# Mutating a minibinder against deoxycytidine triphosphate deaminase

A phenylalanine on a strand of the target, deoxycytidine triphosphate deaminase, lay at the heart of the hydrophobic patch covered by this 72-residue minibinder. All structures and outcomes here were computed rather than measured.

Target sequence: MSYGLSSYGYDIRMSREFMIFENKGTTLMDPKAVDMQALVSFEGDAAIIPPNSFALAKTVEYFRIPRDVLTICVGKSTYARCGIIINVTPFEPEWEGTATLEISNTSPVPAKIYAEEGIAQVIFLSADGVCEVSYGDRKGKYQGQKDITLSRV

Starting binder: GRRVTGEFRNGIIDVIIYDENGRVTERYKLTAPKDATEEELEALLKRFFPFLQLMSDVVIEDPETMVFIFLQ

A model of the two together, with the target as the first chain:
């Protein structure tokens, strides 16, 4: 799948490093108490996500977002048509780092996600003014991240 | 708004300039040392295209490329 500059955005890639959720007795997913032992680290050319499960990954690309730019991220339709949902939280102004990819397999069969190939598109928009408080001003939880980052509360 | 992109790979910067309707109006190729830093590349681009000094830029890096997206 294609990546890089496109007509109106940039197609981002999943890196070769990912974590796959493998339930080993978790009865409840609590975002305030995530079971770290259920997330298994892998490295390779593709992530294989079990049915009704998910993975966390990071982008190949490192981003630097200026104060007056907004972003919108959309997963590629090729994956969406296979029951695979890709979420990339919009990059806030003045944020920099690798993006965390949240990949859900909603299908009843294993899903294959290709590393180092296009997975989502980012669209960059000029803001009509400078943000009153930027991600850097707030010392955001994910500033400067280069590795897969788990949920922080 | 106006958009300009610069993609640096293997010593070459490919520059594309768009009008407000998203149509390509100009294309350029520049050269730079293969080990040029982000700061050196940005300075080179702003020297050749001074109007970029008034624009915001997104920087995107991977092991093989560095991309600048300038937005007005």

That phenylalanine, Phe124, met binder Val58 and Ile60 from strand 4, and Ile69 and Leu71 from strand 5. Strand 4 also paired with a target strand through backbone hydrogen bonds, from binder Val59 to target Arg64 and from binder Glu61 to target Tyr62. Each mutant was made from the best design so far, and only improvements were carried forward.

## D62T

The predicted effect of D62T on affinity was strongly beneficial. Asp62, on binder strand 4, had formed a salt bridge with target Arg13 but also sat near the negative charge of target Glu61. Threonine rested against target Val60 and Glu61, while binder Glu64 took over the bridge to Arg13. The gain probably came from removing repulsion while still giving the arginine a partner. D62T was kept.

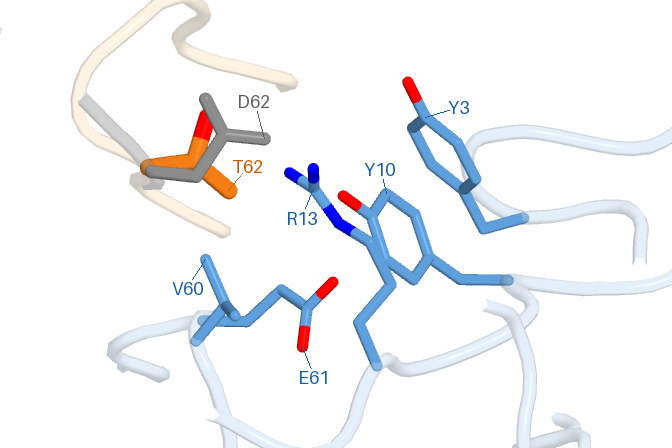
D62T, with the old side chain in gray, the new one in orange, and target Tyr3, Tyr10, Arg13, Val60 and Glu61 in blue. Each close-up shows one of several predicted models, with close polar atoms joined by dashes; a bond that most other predictions lack is treated as absent in the text.

## D14N

The D14N form was predicted to grip the target about as tightly. Neither aspartate nor asparagine at this strand 2 position made lasting contact with the target, so the charge apparently mattered little.

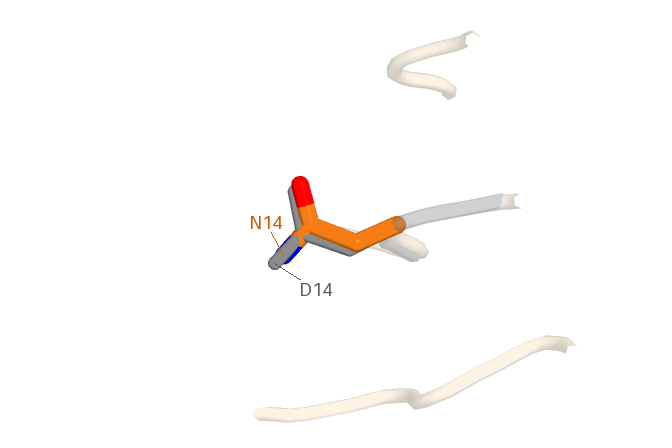
D14N, with no target residue near enough to draw.

## V67T

In the modelled complex, V67T was an affinity-reducing change. On binder strand 5, valine and threonine both lay against target Leu5 and Tyr10. They have similar shapes, but threonine replaces a methyl with a hydroxyl, which was probably costly to shield from water in this hydrophobic spot. Valine stayed.

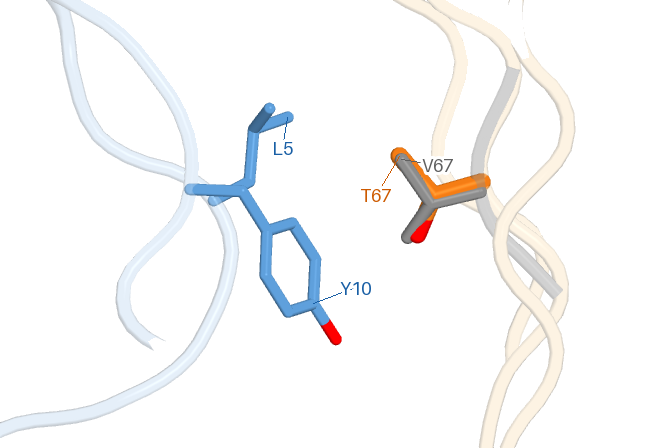
V67T beside target Leu5 and Tyr10.

## D57L

When D57L went into the binder, predicted affinity rose. Both side chains at this strand 4 position only grazed target Arg64 and Pro66, and neighbouring binder Ser56 lost its packing against Pro66, so the contacts did not explain the gain. Leucine generally suits a strand better than aspartate, which may have helped. D57L was kept alongside D62T.

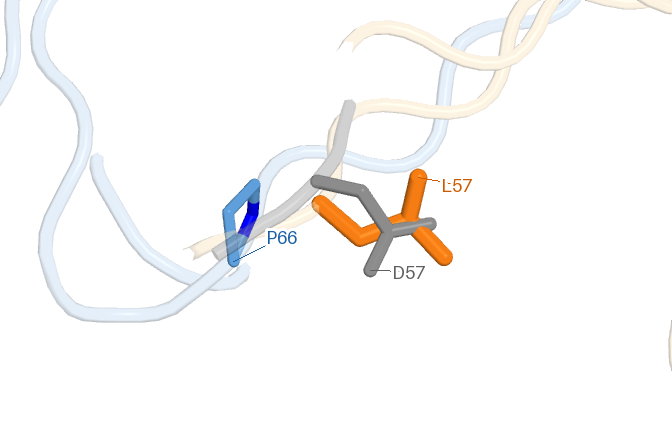
D57L near target Pro66.

## Y18F

Essentially no effect on affinity was predicted for Y18F. Tyr18, on binder strand 2, had leaned on target Ser7, whereas phenylalanine, lacking the hydroxyl, made no persistent contact. That interaction seemed to be worth little.

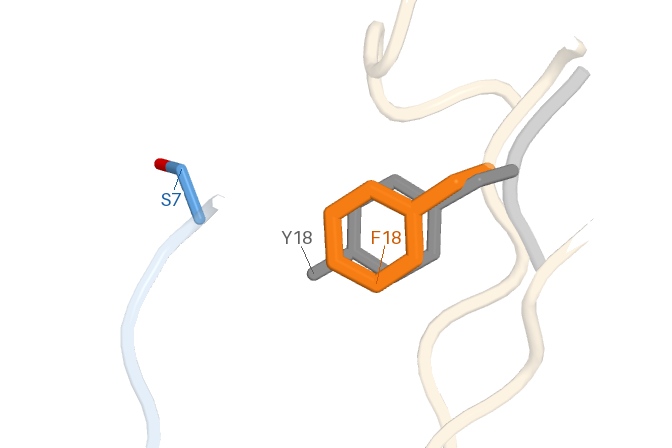
Y18F near target Ser7.

## E38R

The E38R mutant held the target about as tightly in the prediction. Glu38, on binder helix 1, had formed a salt bridge with target Arg64. Arginine still touched that residue but brought like charges together, and binder Val59 gained packing against it. Either the new packing compensated or the bridge had contributed little.

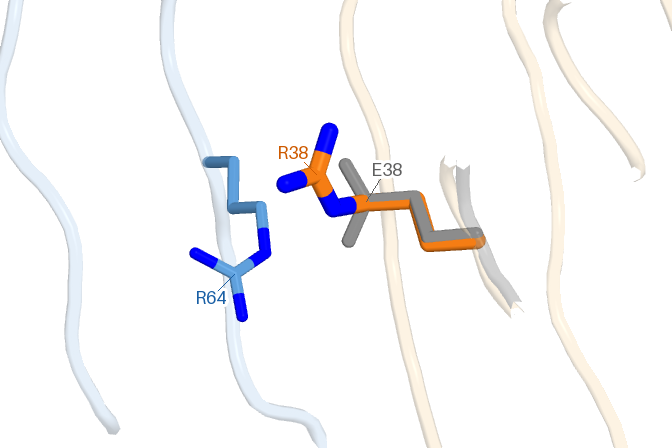
E38R beside target Arg64.

## T62Y

T62Y was computed to reduce affinity sharply. Tyrosine kept threonine's contacts with target Val60 and Glu61 and also reached target Arg13, but the salt bridge from binder Glu64 to Arg13 disappeared. The bulky ring probably got in the way of that pairing, so an added contact displaced a more useful one. Threonine stayed.

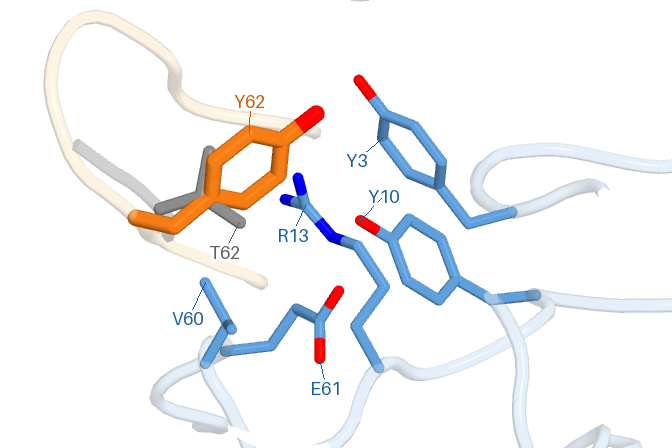
T62Y among target Tyr3, Tyr10, Arg13, Val60 and Glu61.

## E7Q

With E7Q in the binder, predicted affinity held. In the best design so far, Glu7 on strand 1 only brushed target Leu5, and glutamine did the same. There was no charge pairing with the target for the neutral amide to disrupt.

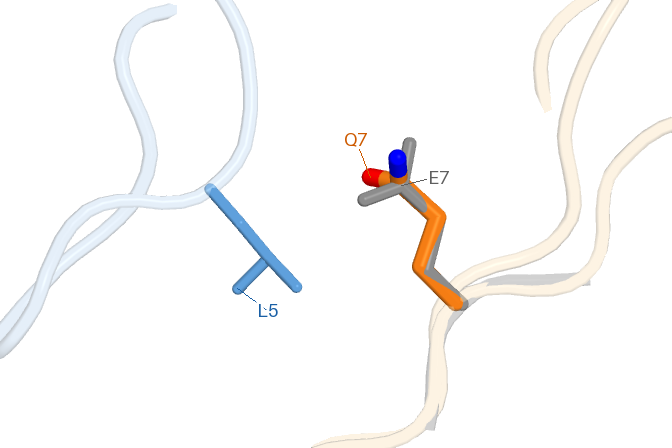
E7Q near target Leu5.

## Y18E

The expected effect of Y18E on affinity was negligible. Replacing the strand 2 ring with glutamate left only a glancing contact with target Ser7. This edge of the interface apparently tolerated both the lost bulk and the added charge.

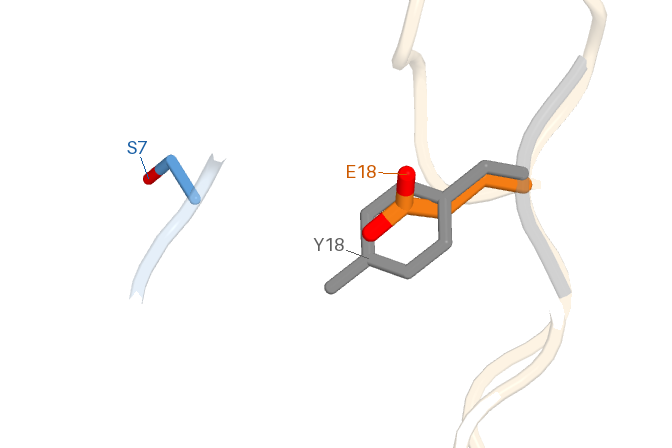
Y18E near target Ser7.

## F48N

The F48N form was predicted to grip the target more tightly. Neither phenylalanine nor asparagine at this helix 1 position had a stable contact with the target, so the interface offered no direct explanation. Trading a large hydrophobic ring for a small amide may have altered how the binder's own fold settled. F48N joined D62T and D57L.

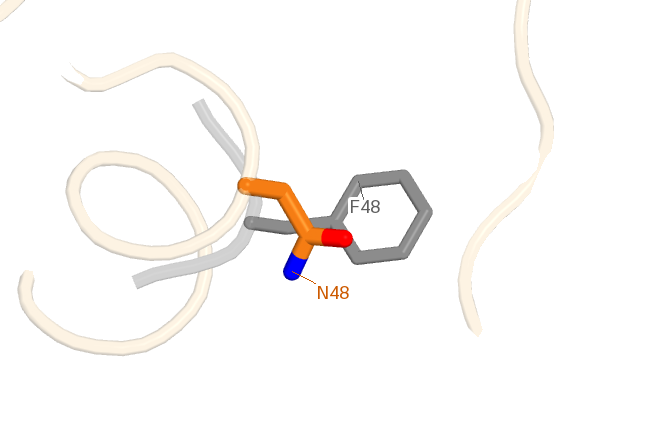
F48N, with no target residue close enough to show.

## I60V

For the modelled complex, I60V was an affinity-neutral change. Ile60, on binder strand 4, had nestled among target Tyr10, Glu61, Phe63 and Phe124. Valine, one carbon smaller, no longer reached Phe124 but kept the rest, which seemed to be enough.

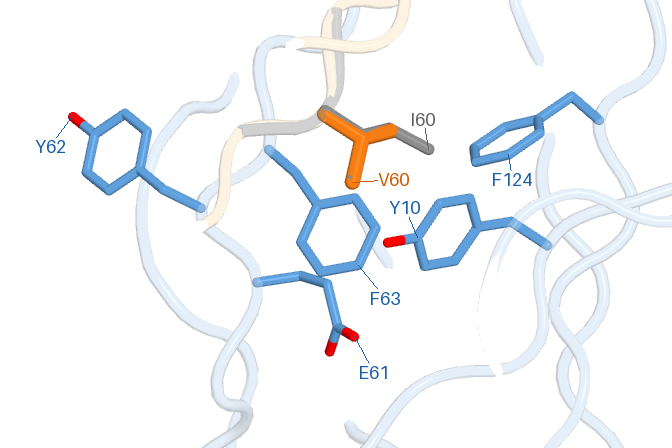
I60V among target Tyr10, Glu61, Tyr62, Phe63 and Phe124.

## T62E

When T62E was introduced, predicted affinity fell. Glutamate gained a hydrogen bond to target Tyr10 and a salt bridge to Arg13, but put negative charge back beside target Glu61. Binder Glu64 lost its bridge to Arg13, and binder Arg3 lost its packing and hydrogen bond with target Tyr8.

Aspartate, tyrosine and glutamate at position 62 all touched Arg13, all lacked the Glu64 bridge, and all fared worse than threonine. Threonine, which stayed, probably worked by being uncharged and small enough to leave Arg13 available.

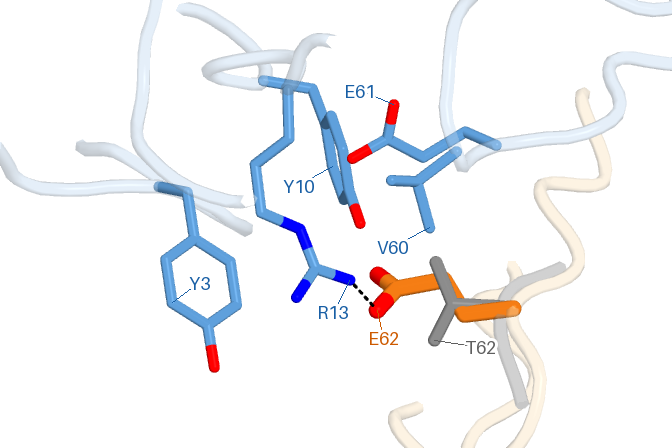
T62E among target Tyr3, Tyr10, Arg13, Val60 and Glu61.

## L57V

L57V had no appreciable effect on computed affinity. Like leucine, valine only skimmed target Arg64 and Pro66. Both are uncharged and comfortable in strands, consistent with the idea that losing aspartate had mattered more than gaining leucine in particular.

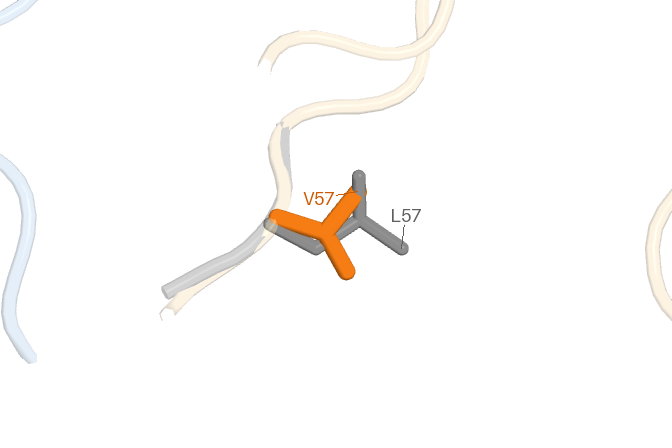
L57V, with no target residue near enough to draw.

## Q72N

The Q72N form was expected to bind about as tightly. The binder's last residue made only slight contact with target Ser126, and shortening its side chain while keeping the amide left that unchanged.

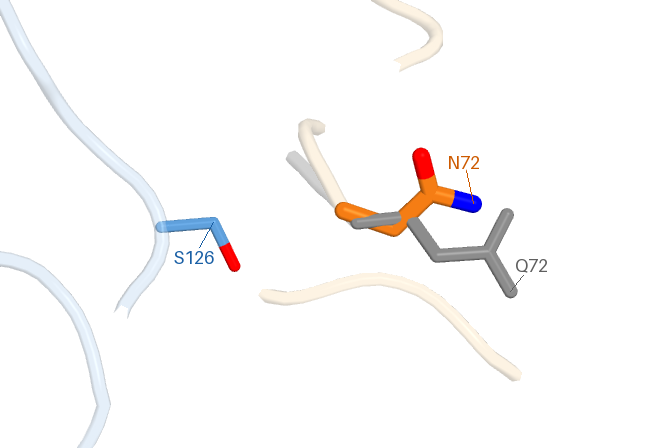
Q72N near target Ser126.

## V67I

V67I was predicted to be affinity-neutral. Isoleucine preserved the strand 5 contacts with target Leu5 and Tyr10, although binder Arg3 lost its hydrogen bond to the backbone of target Tyr8. Taken with V67T, this suggested that the position tolerated an extra carbon more readily than a polar group.

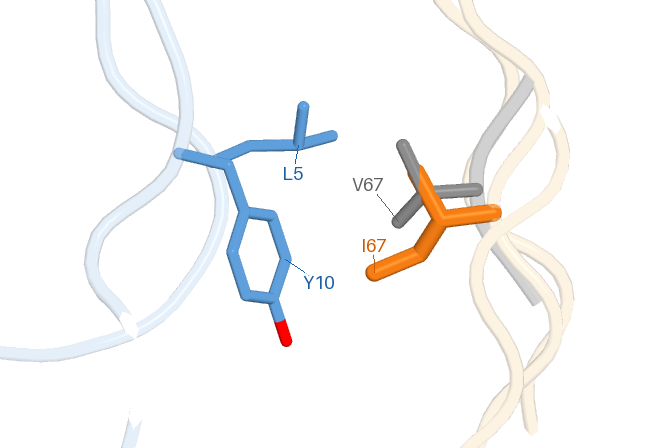
V67I beside target Leu5 and Tyr10.

## Y18F with D57L and F48N present

When Y18F went into the updated binder, modelled affinity held. By then, Tyr18 only grazed target Ser6 and Ser7, and phenylalanine kept a faint contact with Ser7, so there was little to lose.

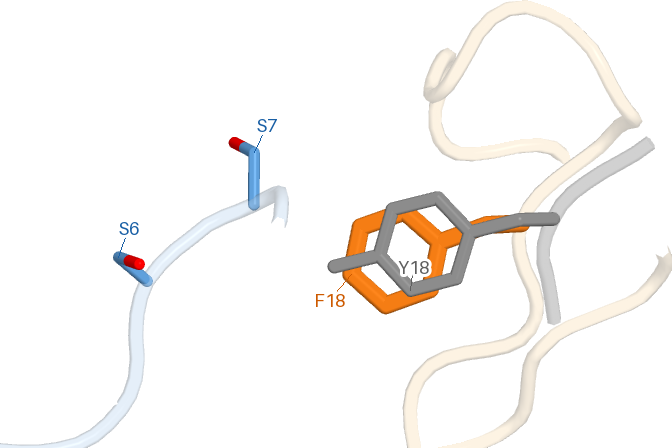
Y18F near target Ser6 and Ser7.

## Y18H

No real effect on affinity was expected from Y18H. The smaller histidine ring gave up tyrosine's light contacts with target Ser6 and Ser7. As with phenylalanine and glutamate, the result pointed to a peripheral role for position 18.

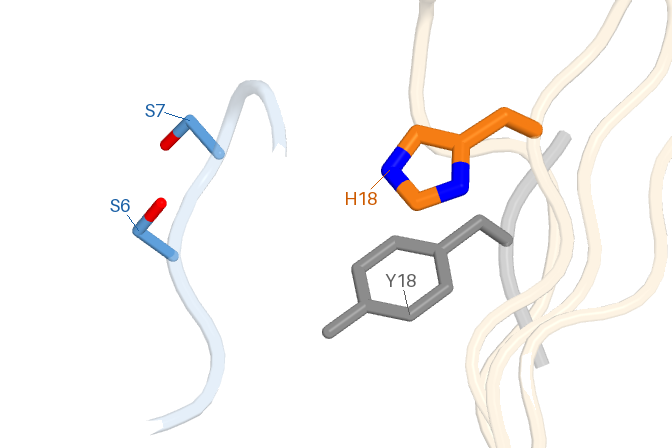
Y18H near target Ser6 and Ser7.

## I69L

The I69L form gripped the target about as tightly in the model. Ile69, on binder strand 5, had spanned target Leu5 and Phe124. Its differently branched isomer kept only Phe124, and binder Val67 lost contact with target Tyr10. The remaining hydrophobic cover apparently sufficed, but with no gain, isoleucine stayed.

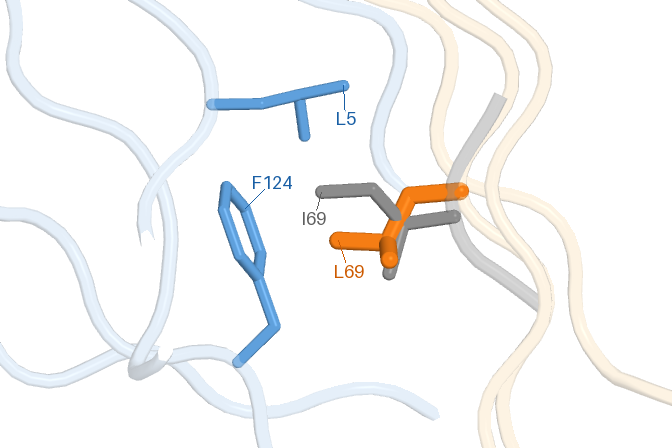
I69L beside target Leu5 and Phe124.

## The final design

The best design overall carried F48N, D57L and D62T. It was predicted to bind far better than the starting binder, and its interface was modelled with confidence.

Final binder: GRRVTGEFRNGIIDVIIYDENGRVTERYKLTAPKDATEEELEALLKRNFPFLQLMSLVVIETPETMVFIFLQ

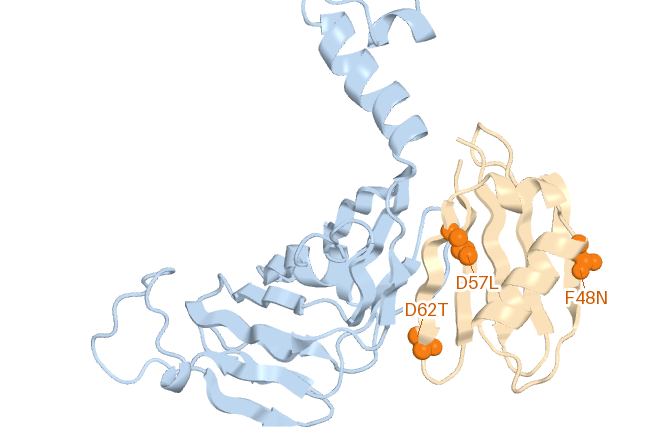
The final complex, with the target in pale blue, the binder in pale orange, and the side chains changed by F48N, D57L and D62T as orange spheres.

## What this target wants from a binder

The predictions favored a paired strand flanked by aliphatic side chains. Binder positions 59 and 61 supplied the backbone hydrogen bonds, while Val58, Ile60, Val67, Ile69 and Leu71 covered the target surface around Leu5, Tyr10, Phe63, Pro66, Val69 and Phe124. Conservative hydrophobic swaps were tolerated at 60, 67 and 69, but polar threonine at 67 was disfavored.

Near target Arg13 and Glu61, the predictions favored small, neutral threonine at binder position 62, with Glu64 supplying the salt bridge. Acids and a bulky ring were the things to avoid at 62. They also preferred leucine or valine to aspartate at 57, and asparagine to phenylalanine at 48, for reasons the contacts did not reveal.

Binder Arg3 and Ser56 added hydrogen bonds, to the backbone of target Ser7 and Tyr8 and to target Asp68 respectively, but were never varied. Binder positions 7, 14, 18, 38 and 72 accepted the mutations tried with little predicted change.